Substitutions in an antibody Fv against a UPF0033 domain-containing protein

Target, a UPF0033 domain-containing protein from unclassified Nitrospirota: MRLDVKPDATVDTRGTYCPMPIVLAKQAIEKLAEGSVLQVFSDDDGVLKDFPDWCARTGHEYLGTVEEDGEYRSLIRRR

Starting Fv, with heavy (H:) and light (L:) chains each numbered sequentially: VH: EVQLVESGGGLVQPGGSLRLSCAASGYTYTNKLIHWVRQAPGKGLEWVGYNNLNSGRSNYNEKFKGRFTISSDKSKNTAYLQMNSLRAEDTAVYYCSRRSGTMPFAYWGQGTLVTVSS VL: DIQMTQSPSSLSASVGDRVTITCRASQAIREFVAWYQQKPGKAPKLLIYSASNLVTGVPSRFSGSGSGTDFTLTISSLQPEDFATYYCQESYSTLPTFGQGTKVEIK

Predicted complex (target, then binder):
Amino acid sequence: MRLDVKPDATVDTRGTYCPMPIVLAKQAIEKLAEGSVLQVFSDDDGVLKDFPDWCARTGHEYLGTVEEDGEYRSLIRRR
Amino acid sequence: EVQLVESGGGLVQPGGSLRLSCAASGYTYTNKLIHWVRQAPGKGLEWVGYNNLNSGRSNYNEKFKGRFTISSDKSKNTAYLQMNSLRAEDTAVYYCSRRSGTMPFAYWGQGTLVTVSS
Amino acid sequence: DIQMTQSPSSLSASVGDRVTITCRASQAIREFVAWYQQKPGKAPKLLIYSASNLVTGVPSRFSGSGSGTDFTLTISSLQPEDFATYYCQESYSTLPTFGQGTKVEIK
């Protein structure tokens, strides 16, 4: 499945590891208006579980994650 | 279990080049990064950079960018540190390291000594 | 870049002493600091992560605390094997940085 929603902001968390992708994504998404889409780059496999879990806990909408060139690109909509 | 073995250290003259290897065994599903950290004699720890063995992407401490190149061979589960235009101040033990889950730099090799001397 | 400043640079202590080492970050990093022990000729050994989480197998006399910019490593009753150099490291940013180290020596 491709994620073709255009992001409103991007945060690059590559080189970090659990829990830092969540921490950095949280900081970035809190600066956005409701309904905005945050794109997150990461290379920690833990995000595949941690982003959906974080969204479920906070009410943000998890749009998905794709693997691109051995790394991950996730889209999350602020709610 | 994760093990890290550095090799390739030795004596080299100023201006010379040296390639270090970090052979990793084992793999954790959460992190594929191999970090390079060096320590000059009697000095503290200094992060050099990392390579992602899965993607091949590297990142550097800006201090070393241009002289040092970090690369890998995924088929050998090995990262490399190519050091060029070596200076006396590059004399150090060079370690590679990996994290474990939420623990940063949990696994370390024993290090390989690079001596840059006339 | 985040700068990590350790204090003191060295200290002398006796077996049984309580030892406290501090580390200050140049910006807030929440709890994301790690502490390492290093003995001469050996690689660093991780003791504590996320400010206060003790690595399995590390003796309970080691503890850590702090949040924001100020962090401490405490050894409650120093043992002969604890004479070493200790480093803090921020695990917050993409550019890991270490403190300059604190050498703990026998008095």

All structures and effects on binding described here came from computation rather than experiment.

1. H:R57Y. H:Arg57, in CDR-H2, formed a salt bridge with target Glu71 and also lay against target Arg14, close to a like charge. Predicted binding was reduced relative to the starting design, and the arginine was kept. The variant could not be placed reliably on the target, so the tyrosine's contacts were unknown. The salt bridge was probably worth more than any relief gained by removing a positive charge from beside Arg14.

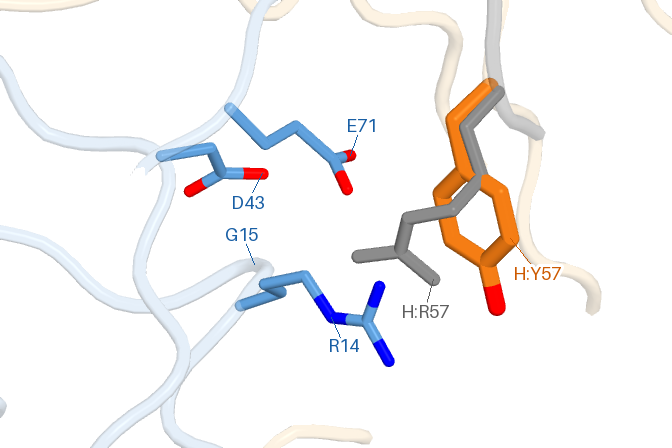
H:R57Y laid onto the earlier design's pose, with the old side chain in gray, the new one in orange and target Arg14, Gly15, Asp43 and Glu71 in blue. In every panel, a dashed line is a polar contact in that particular model; the text goes by what most predictions agree on, which may be fewer bonds.

2. L:T94I. In CDR-L3, L:Thr94 rested against target Thr16. The substitution was predicted to be neutral and was not carried forward. Isoleucine only grazed target Arg14 and Thr16. It kept threonine's branched shape while replacing the hydroxyl with a larger nonpolar group, but apparently found no place to bury that extra surface.

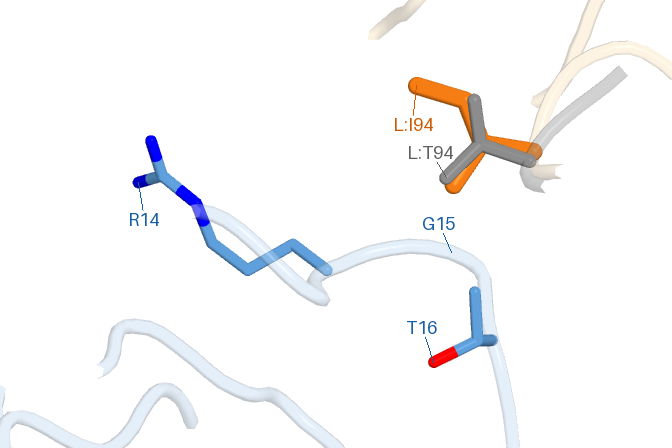
L:T94I with target Arg14, Gly15 and Thr16.

3. H:T30N. H:Thr30, in CDR-H1, made only marginal contact with target Asp44 and Asp45. Asparagine was predicted to boost binding, and this variant became the best design so far. H:Asn30 packed against both aspartates and hydrogen-bonded to Asp44 and to the backbone of Asp45. Its amide reaches farther than a threonine hydroxyl and can both donate and accept hydrogen bonds, which likely let it engage this acidic target loop.

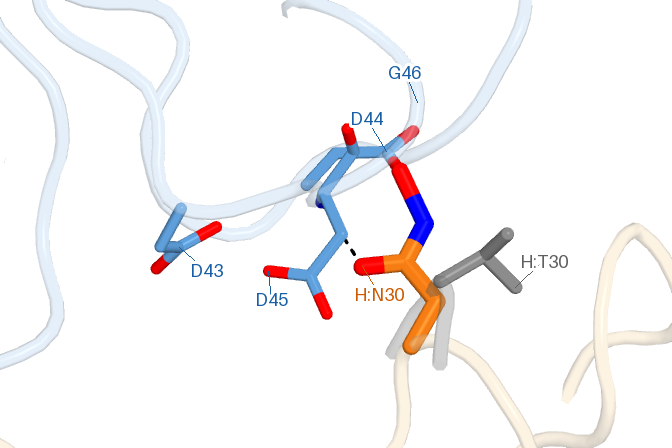
H:T30N with target Asp43, Asp44, Asp45 and Gly46.

4. H:R99N. The CDR-H3 residue H:Arg99 lay against target Tyr17. Compared with the best design so far, predicted binding was essentially unchanged, so the arginine stayed. Asparagine also packed against Tyr17, and elsewhere H:Ser55 gained contact with target Gly70 and L:Phe32 with target Val23. The Tyr17 contact seemed not to require a long, charged side chain, although the gains elsewhere could have masked a small loss.

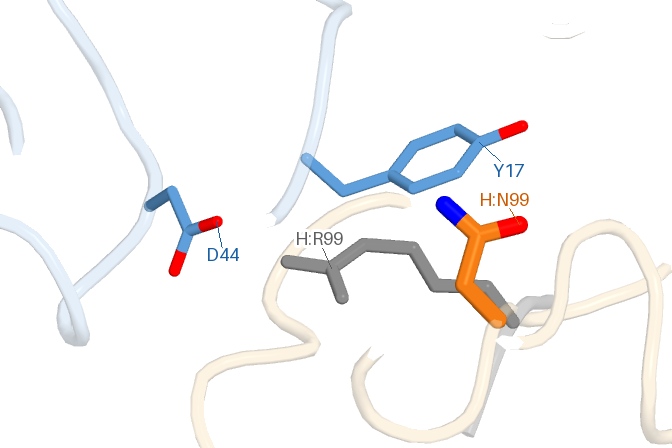
H:R99N with target Tyr17 and Asp44.

5. H:T102S. H:Thr102, also in CDR-H3, sat against target Cys18. The variant was neither a better nor a poorer predicted binder and was set aside. Serine, which lacks threonine's methyl group, only brushed target Tyr17 and Cys18. Because the contact loosened at no evident cost, the threonine's packing had probably contributed little.

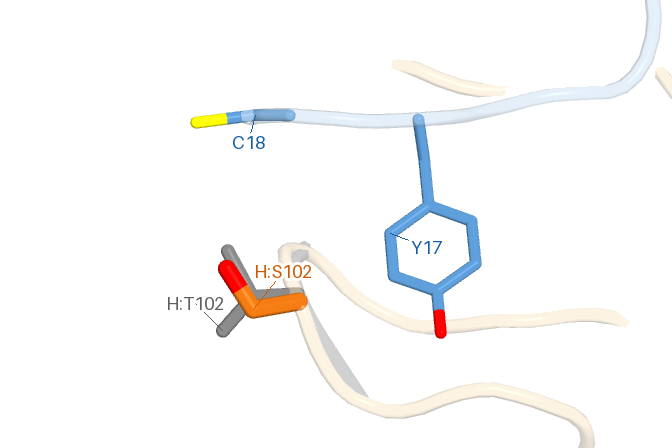
H:T102S with target Tyr17 and Cys18.

6. L:S91G. L:Ser91, in CDR-L3, made a hydrogen bond to target Tyr17. Removing its side chain left predicted binding about the same, and serine was retained. Glycine lost the hydrogen bond and was only loosely in touch with target Tyr17 and Met20. That bond may have offered little net benefit, as often happens when the groups involved could bond equally well to water.

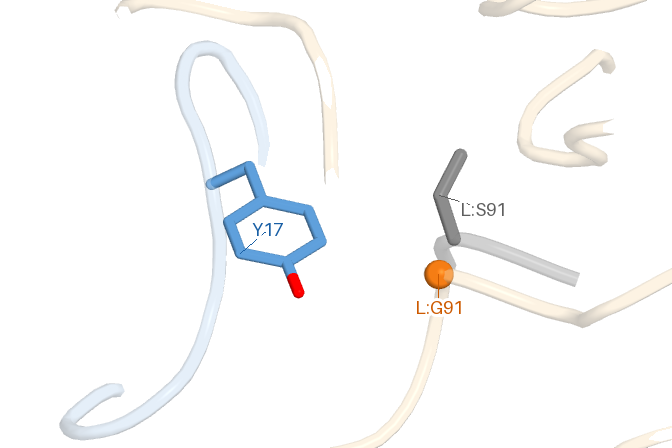
L:S91G with target Tyr17.

7. H:Y50S. H:Tyr50, in CDR-H2, packed against target Gly15. This substitution was predicted to diminish binding and was dropped. No dependable bound structure emerged for the variant. Glycine has no side chain, so a broad residue such as tyrosine can lie close to its backbone, and serine was probably too short to cover the same surface.

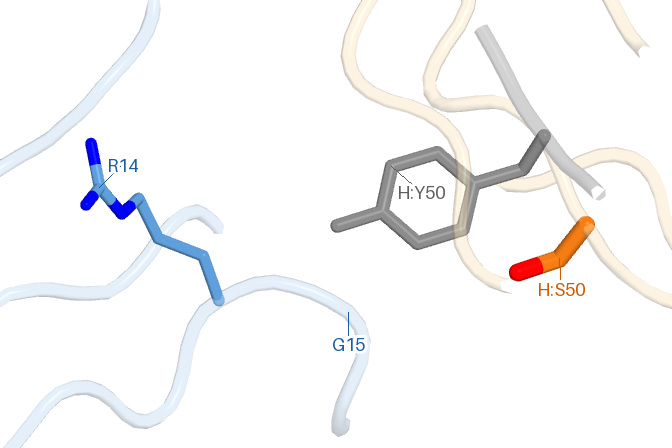
H:Y50S with target Arg14 and Gly15.

8. H:N54G. In CDR-H2, H:Asn54 lay at the edge of contact with target Asp69 and Gly70. By the model, the variant was about as likely to bind as the best design so far, and it was not adopted. Glycine kept only a faint contact with Asp69, but the surrounding interface shifted. H:Leu33 gained packing against target Asp43, and H:Asn52 gained a hydrogen bond to the Gly70 backbone. Meanwhile, H:Asn30 lost its hydrogen bonds to target Asp44 and the Asp45 backbone, and H:Lys32 lost its salt bridge with Asp45. These gains and losses may have roughly cancelled.

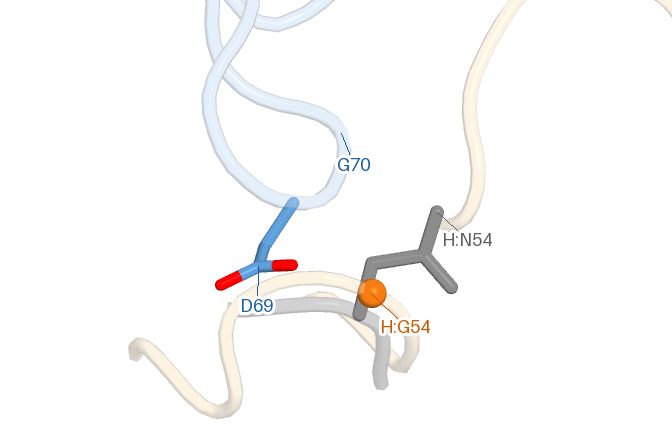
H:N54G with target Asp69 and Gly70.

9. H:N54S. The same H:Asn54, lightly touching target Asp69 and Gly70, was changed to serine. The result was a better predicted binder, and the best design so far now carried H:T30N/H:N54S. H:Ser54 formed a hydrogen bond to the backbone of Asp69. Its short hydroxyl side chain probably suited the distance to this target loop better than the longer amide had. Smaller size alone was an unlikely explanation, since glycine had brought no gain.

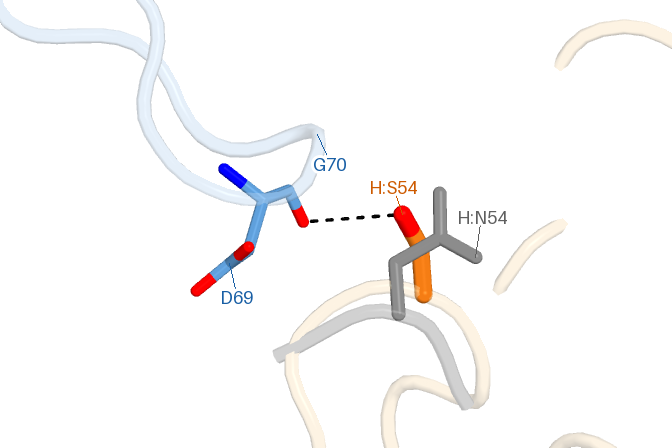
H:N54S with target Asp69 and Gly70.

10. H:Y50V. Valine replaced the H:Tyr50 that lay against target Gly15. Predicted binding was sharply reduced, and tyrosine stayed. The modelled complex was too uncertain for contacts to be assigned. Valine is nonpolar but short and branched near the backbone, which suggested that hydrophobicity could not stand in for tyrosine's reach and flat shape.

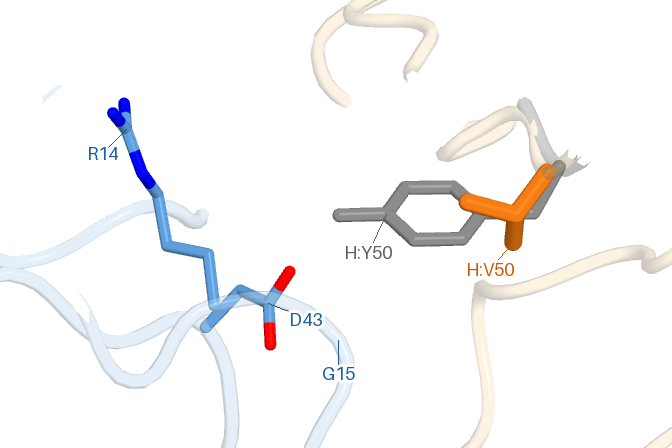
H:Y50V laid onto the earlier design's pose, with target Arg14, Gly15 and Asp43.

11. H:T102R. H:Thr102, the CDR-H3 residue in contact with target Cys18, was changed to arginine. Predicted binding was improved, making H:T30N/H:N54S/H:T102R the best design so far. Arginine packed against Cys18 as threonine had, while H:Lys32 lost its packing against target Gly70. These contacts did not explain the gain. An added positive charge might have suited a site with several acidic residues, but no new salt bridge appeared.

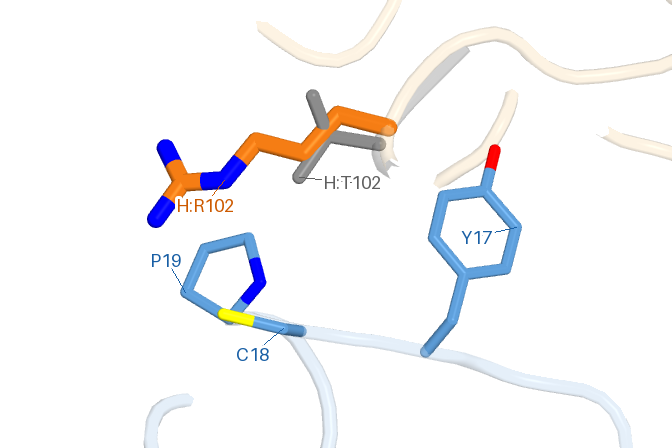
H:T102R with target Tyr17, Cys18 and Pro19.

12. H:Y50F. This substitution removed only the hydroxyl from H:Tyr50, the neighbor of target Gly15. It was predicted to be deleterious and was not kept. Phenylalanine still lay against Gly15 and also met target Arg14, while H:Leu33 gained contact with target Asp43. The packing therefore gave no clear reason for the decline. The hydroxyl seemed to matter in addition to the ring, perhaps by suiting the polar surroundings, although no hydrogen bond from it to the target had been identified.

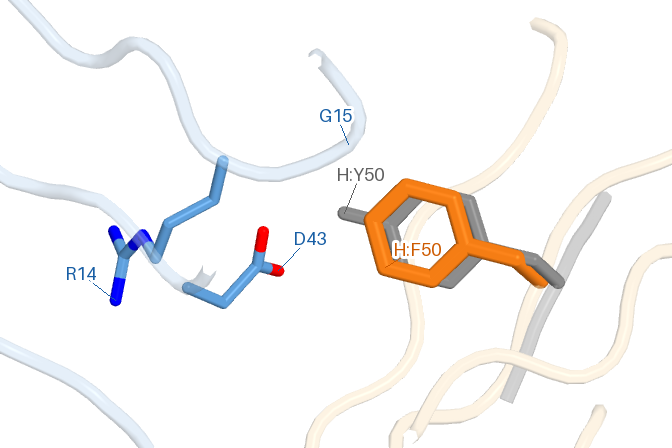
H:Y50F with target Arg14, Gly15 and Asp43.

13. H:L33I. H:Leu33, in CDR-H1, also rested on target Gly15. By the model, the isoleucine variant was far less likely to bind, so leucine was retained. Its position on the target could not be predicted with confidence. The two side chains match in size and are both nonpolar, but isoleucine branches closer to the backbone. That difference may have spoiled a close fit at Gly15 or altered the conformation of the binder's loop.

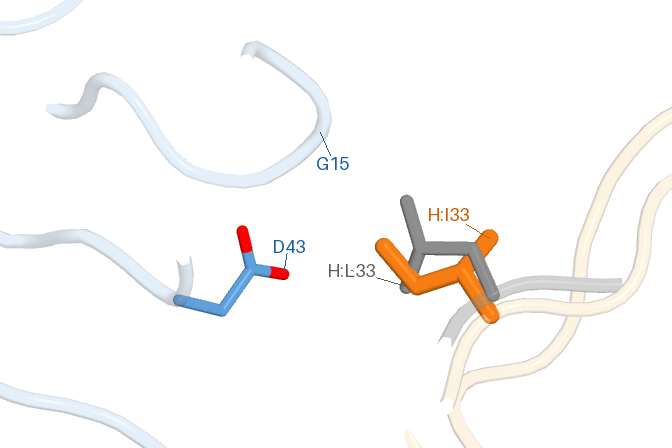
H:L33I with target Gly15 and Asp43.

14. L:S91E. In the best design so far, L:Ser91 now only skimmed target Tyr17 and Met20. Glutamate was predicted to be neutral and was not carried forward. It formed a hydrogen bond to Tyr17, but the cost of drawing a carboxylate out of water may have offset the benefit. Together with the glycine variant, this suggested that a hydrogen bond to Tyr17 from this position made little difference by itself.

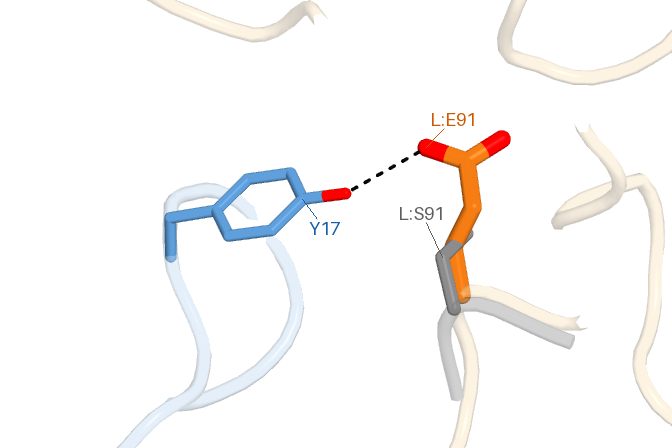
L:S91E with target Tyr17.

15. H:Y50G. The whole side chain of H:Tyr50, which covered target Gly15, was removed. This variant was a much poorer predicted binder and was discarded. It gave no trustworthy arrangement with the target. Glycine probably left a gap at the interface and may also have loosened the start of CDR-H2. As with serine, valine and phenylalanine, the outcome pointed to a need for the complete tyrosine side chain.

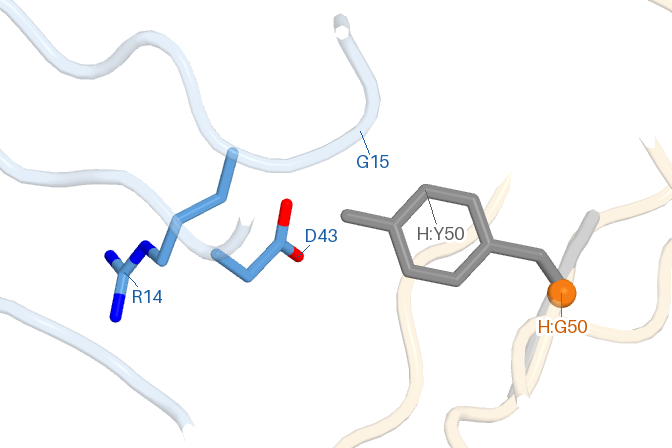
H:Y50G laid onto the earlier design's pose, with target Arg14, Gly15 and Asp43.

16. L:S91R. Arginine replaced L:Ser91, which had only slight contact with target Tyr17 and Met20. The substitution was predicted to be beneficial and was added to the best design so far. L:Arg91 packed against Tyr17 and hydrogen-bonded to the backbone of target Tyr17 and Cys18, while H:Arg99 lost a salt bridge with target Asp44. Arginine's long side chain ends in a group that can donate hydrogen bonds to backbone carbonyls. Serine was likely too short for this, and neither glycine nor glutamate offered a side-chain donor. The new contacts apparently outweighed the lost salt bridge.

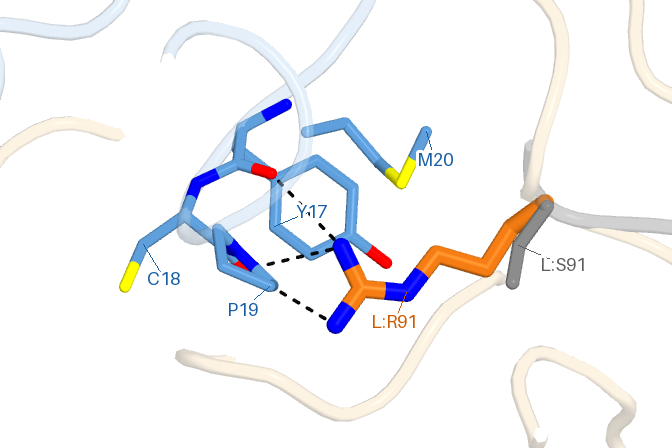
L:S91R with target Tyr17, Cys18, Pro19 and Met20.

The best design overall was H:T30N/H:N54S/H:T102R/L:S91R. It was a far better predicted binder than the starting Fv, and its interface was modelled with confidence.

Final sequence: VH: EVQLVESGGGLVQPGGSLRLSCAASGYTYNNKLIHWVRQAPGKGLEWVGYNNLSSGRSNYNEKFKGRFTISSDKSKNTAYLQMNSLRAEDTAVYYCSRRSGRMPFAYWGQGTLVTVSS VL: DIQMTQSPSSLSASVGDRVTITCRASQAIREFVAWYQQKPGKAPKLLIYSASNLVTGVPSRFSGSGSGTDFTLTISSLQPEDFATYYCQERYSTLPTFGQGTKVEIK

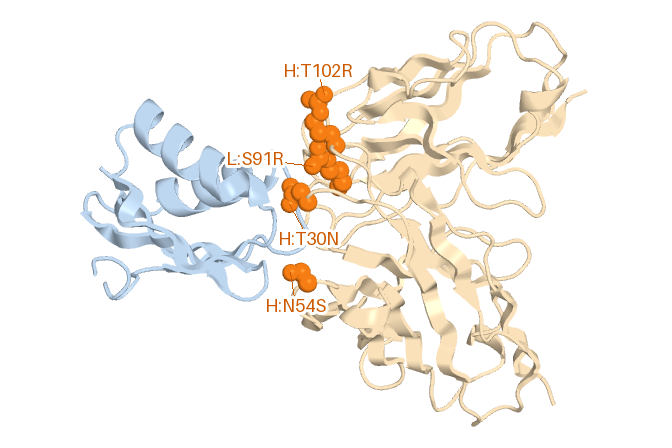
The whole final complex, with the target in pale blue, the binder in pale orange and the side chains that differ from the start as orange spheres.

The predictions favored a binder that fitted closely around the target loop from Thr13 to Met20. H:Leu33 and H:Tyr50 covered target Gly15, and no replacement tried at either position was tolerated. Farther along, H:Arg99 and L:Arg91 lay against target Tyr17, with a long hydrogen-bond donor preferred at L:91 to reach the target backbone. Aromatic side chains covered the nonpolar surface beyond: L:Phe32 met target Pro19 and Met20, and L:Tyr92 met Met20 and Val23 and hydrogen-bonded to Gln27, although neither was varied. Arginine was also preferred at H:102, for unclear reasons, and was not among the main contacts in the final complex.

At the target's acidic stretches, the predictions favored polar side chains of suitable length, supported by positive charges. H:Asn30, H:Lys32 and H:Asn52 engaged target Asp43 to Asp45, while H:Ser54, H:Ser55 and H:Arg57 engaged target Asp69 and Glu71. The retained substitutions at H:30, H:54 and L:91 each turned a marginal contact into hydrogen bonding with the target backbone. The changes to avoid, by the model, were shrinking H:Tyr50 or removing its hydroxyl, moving the branch point of H:Leu33, and trading the salt bridge of H:Arg57 for a tyrosine.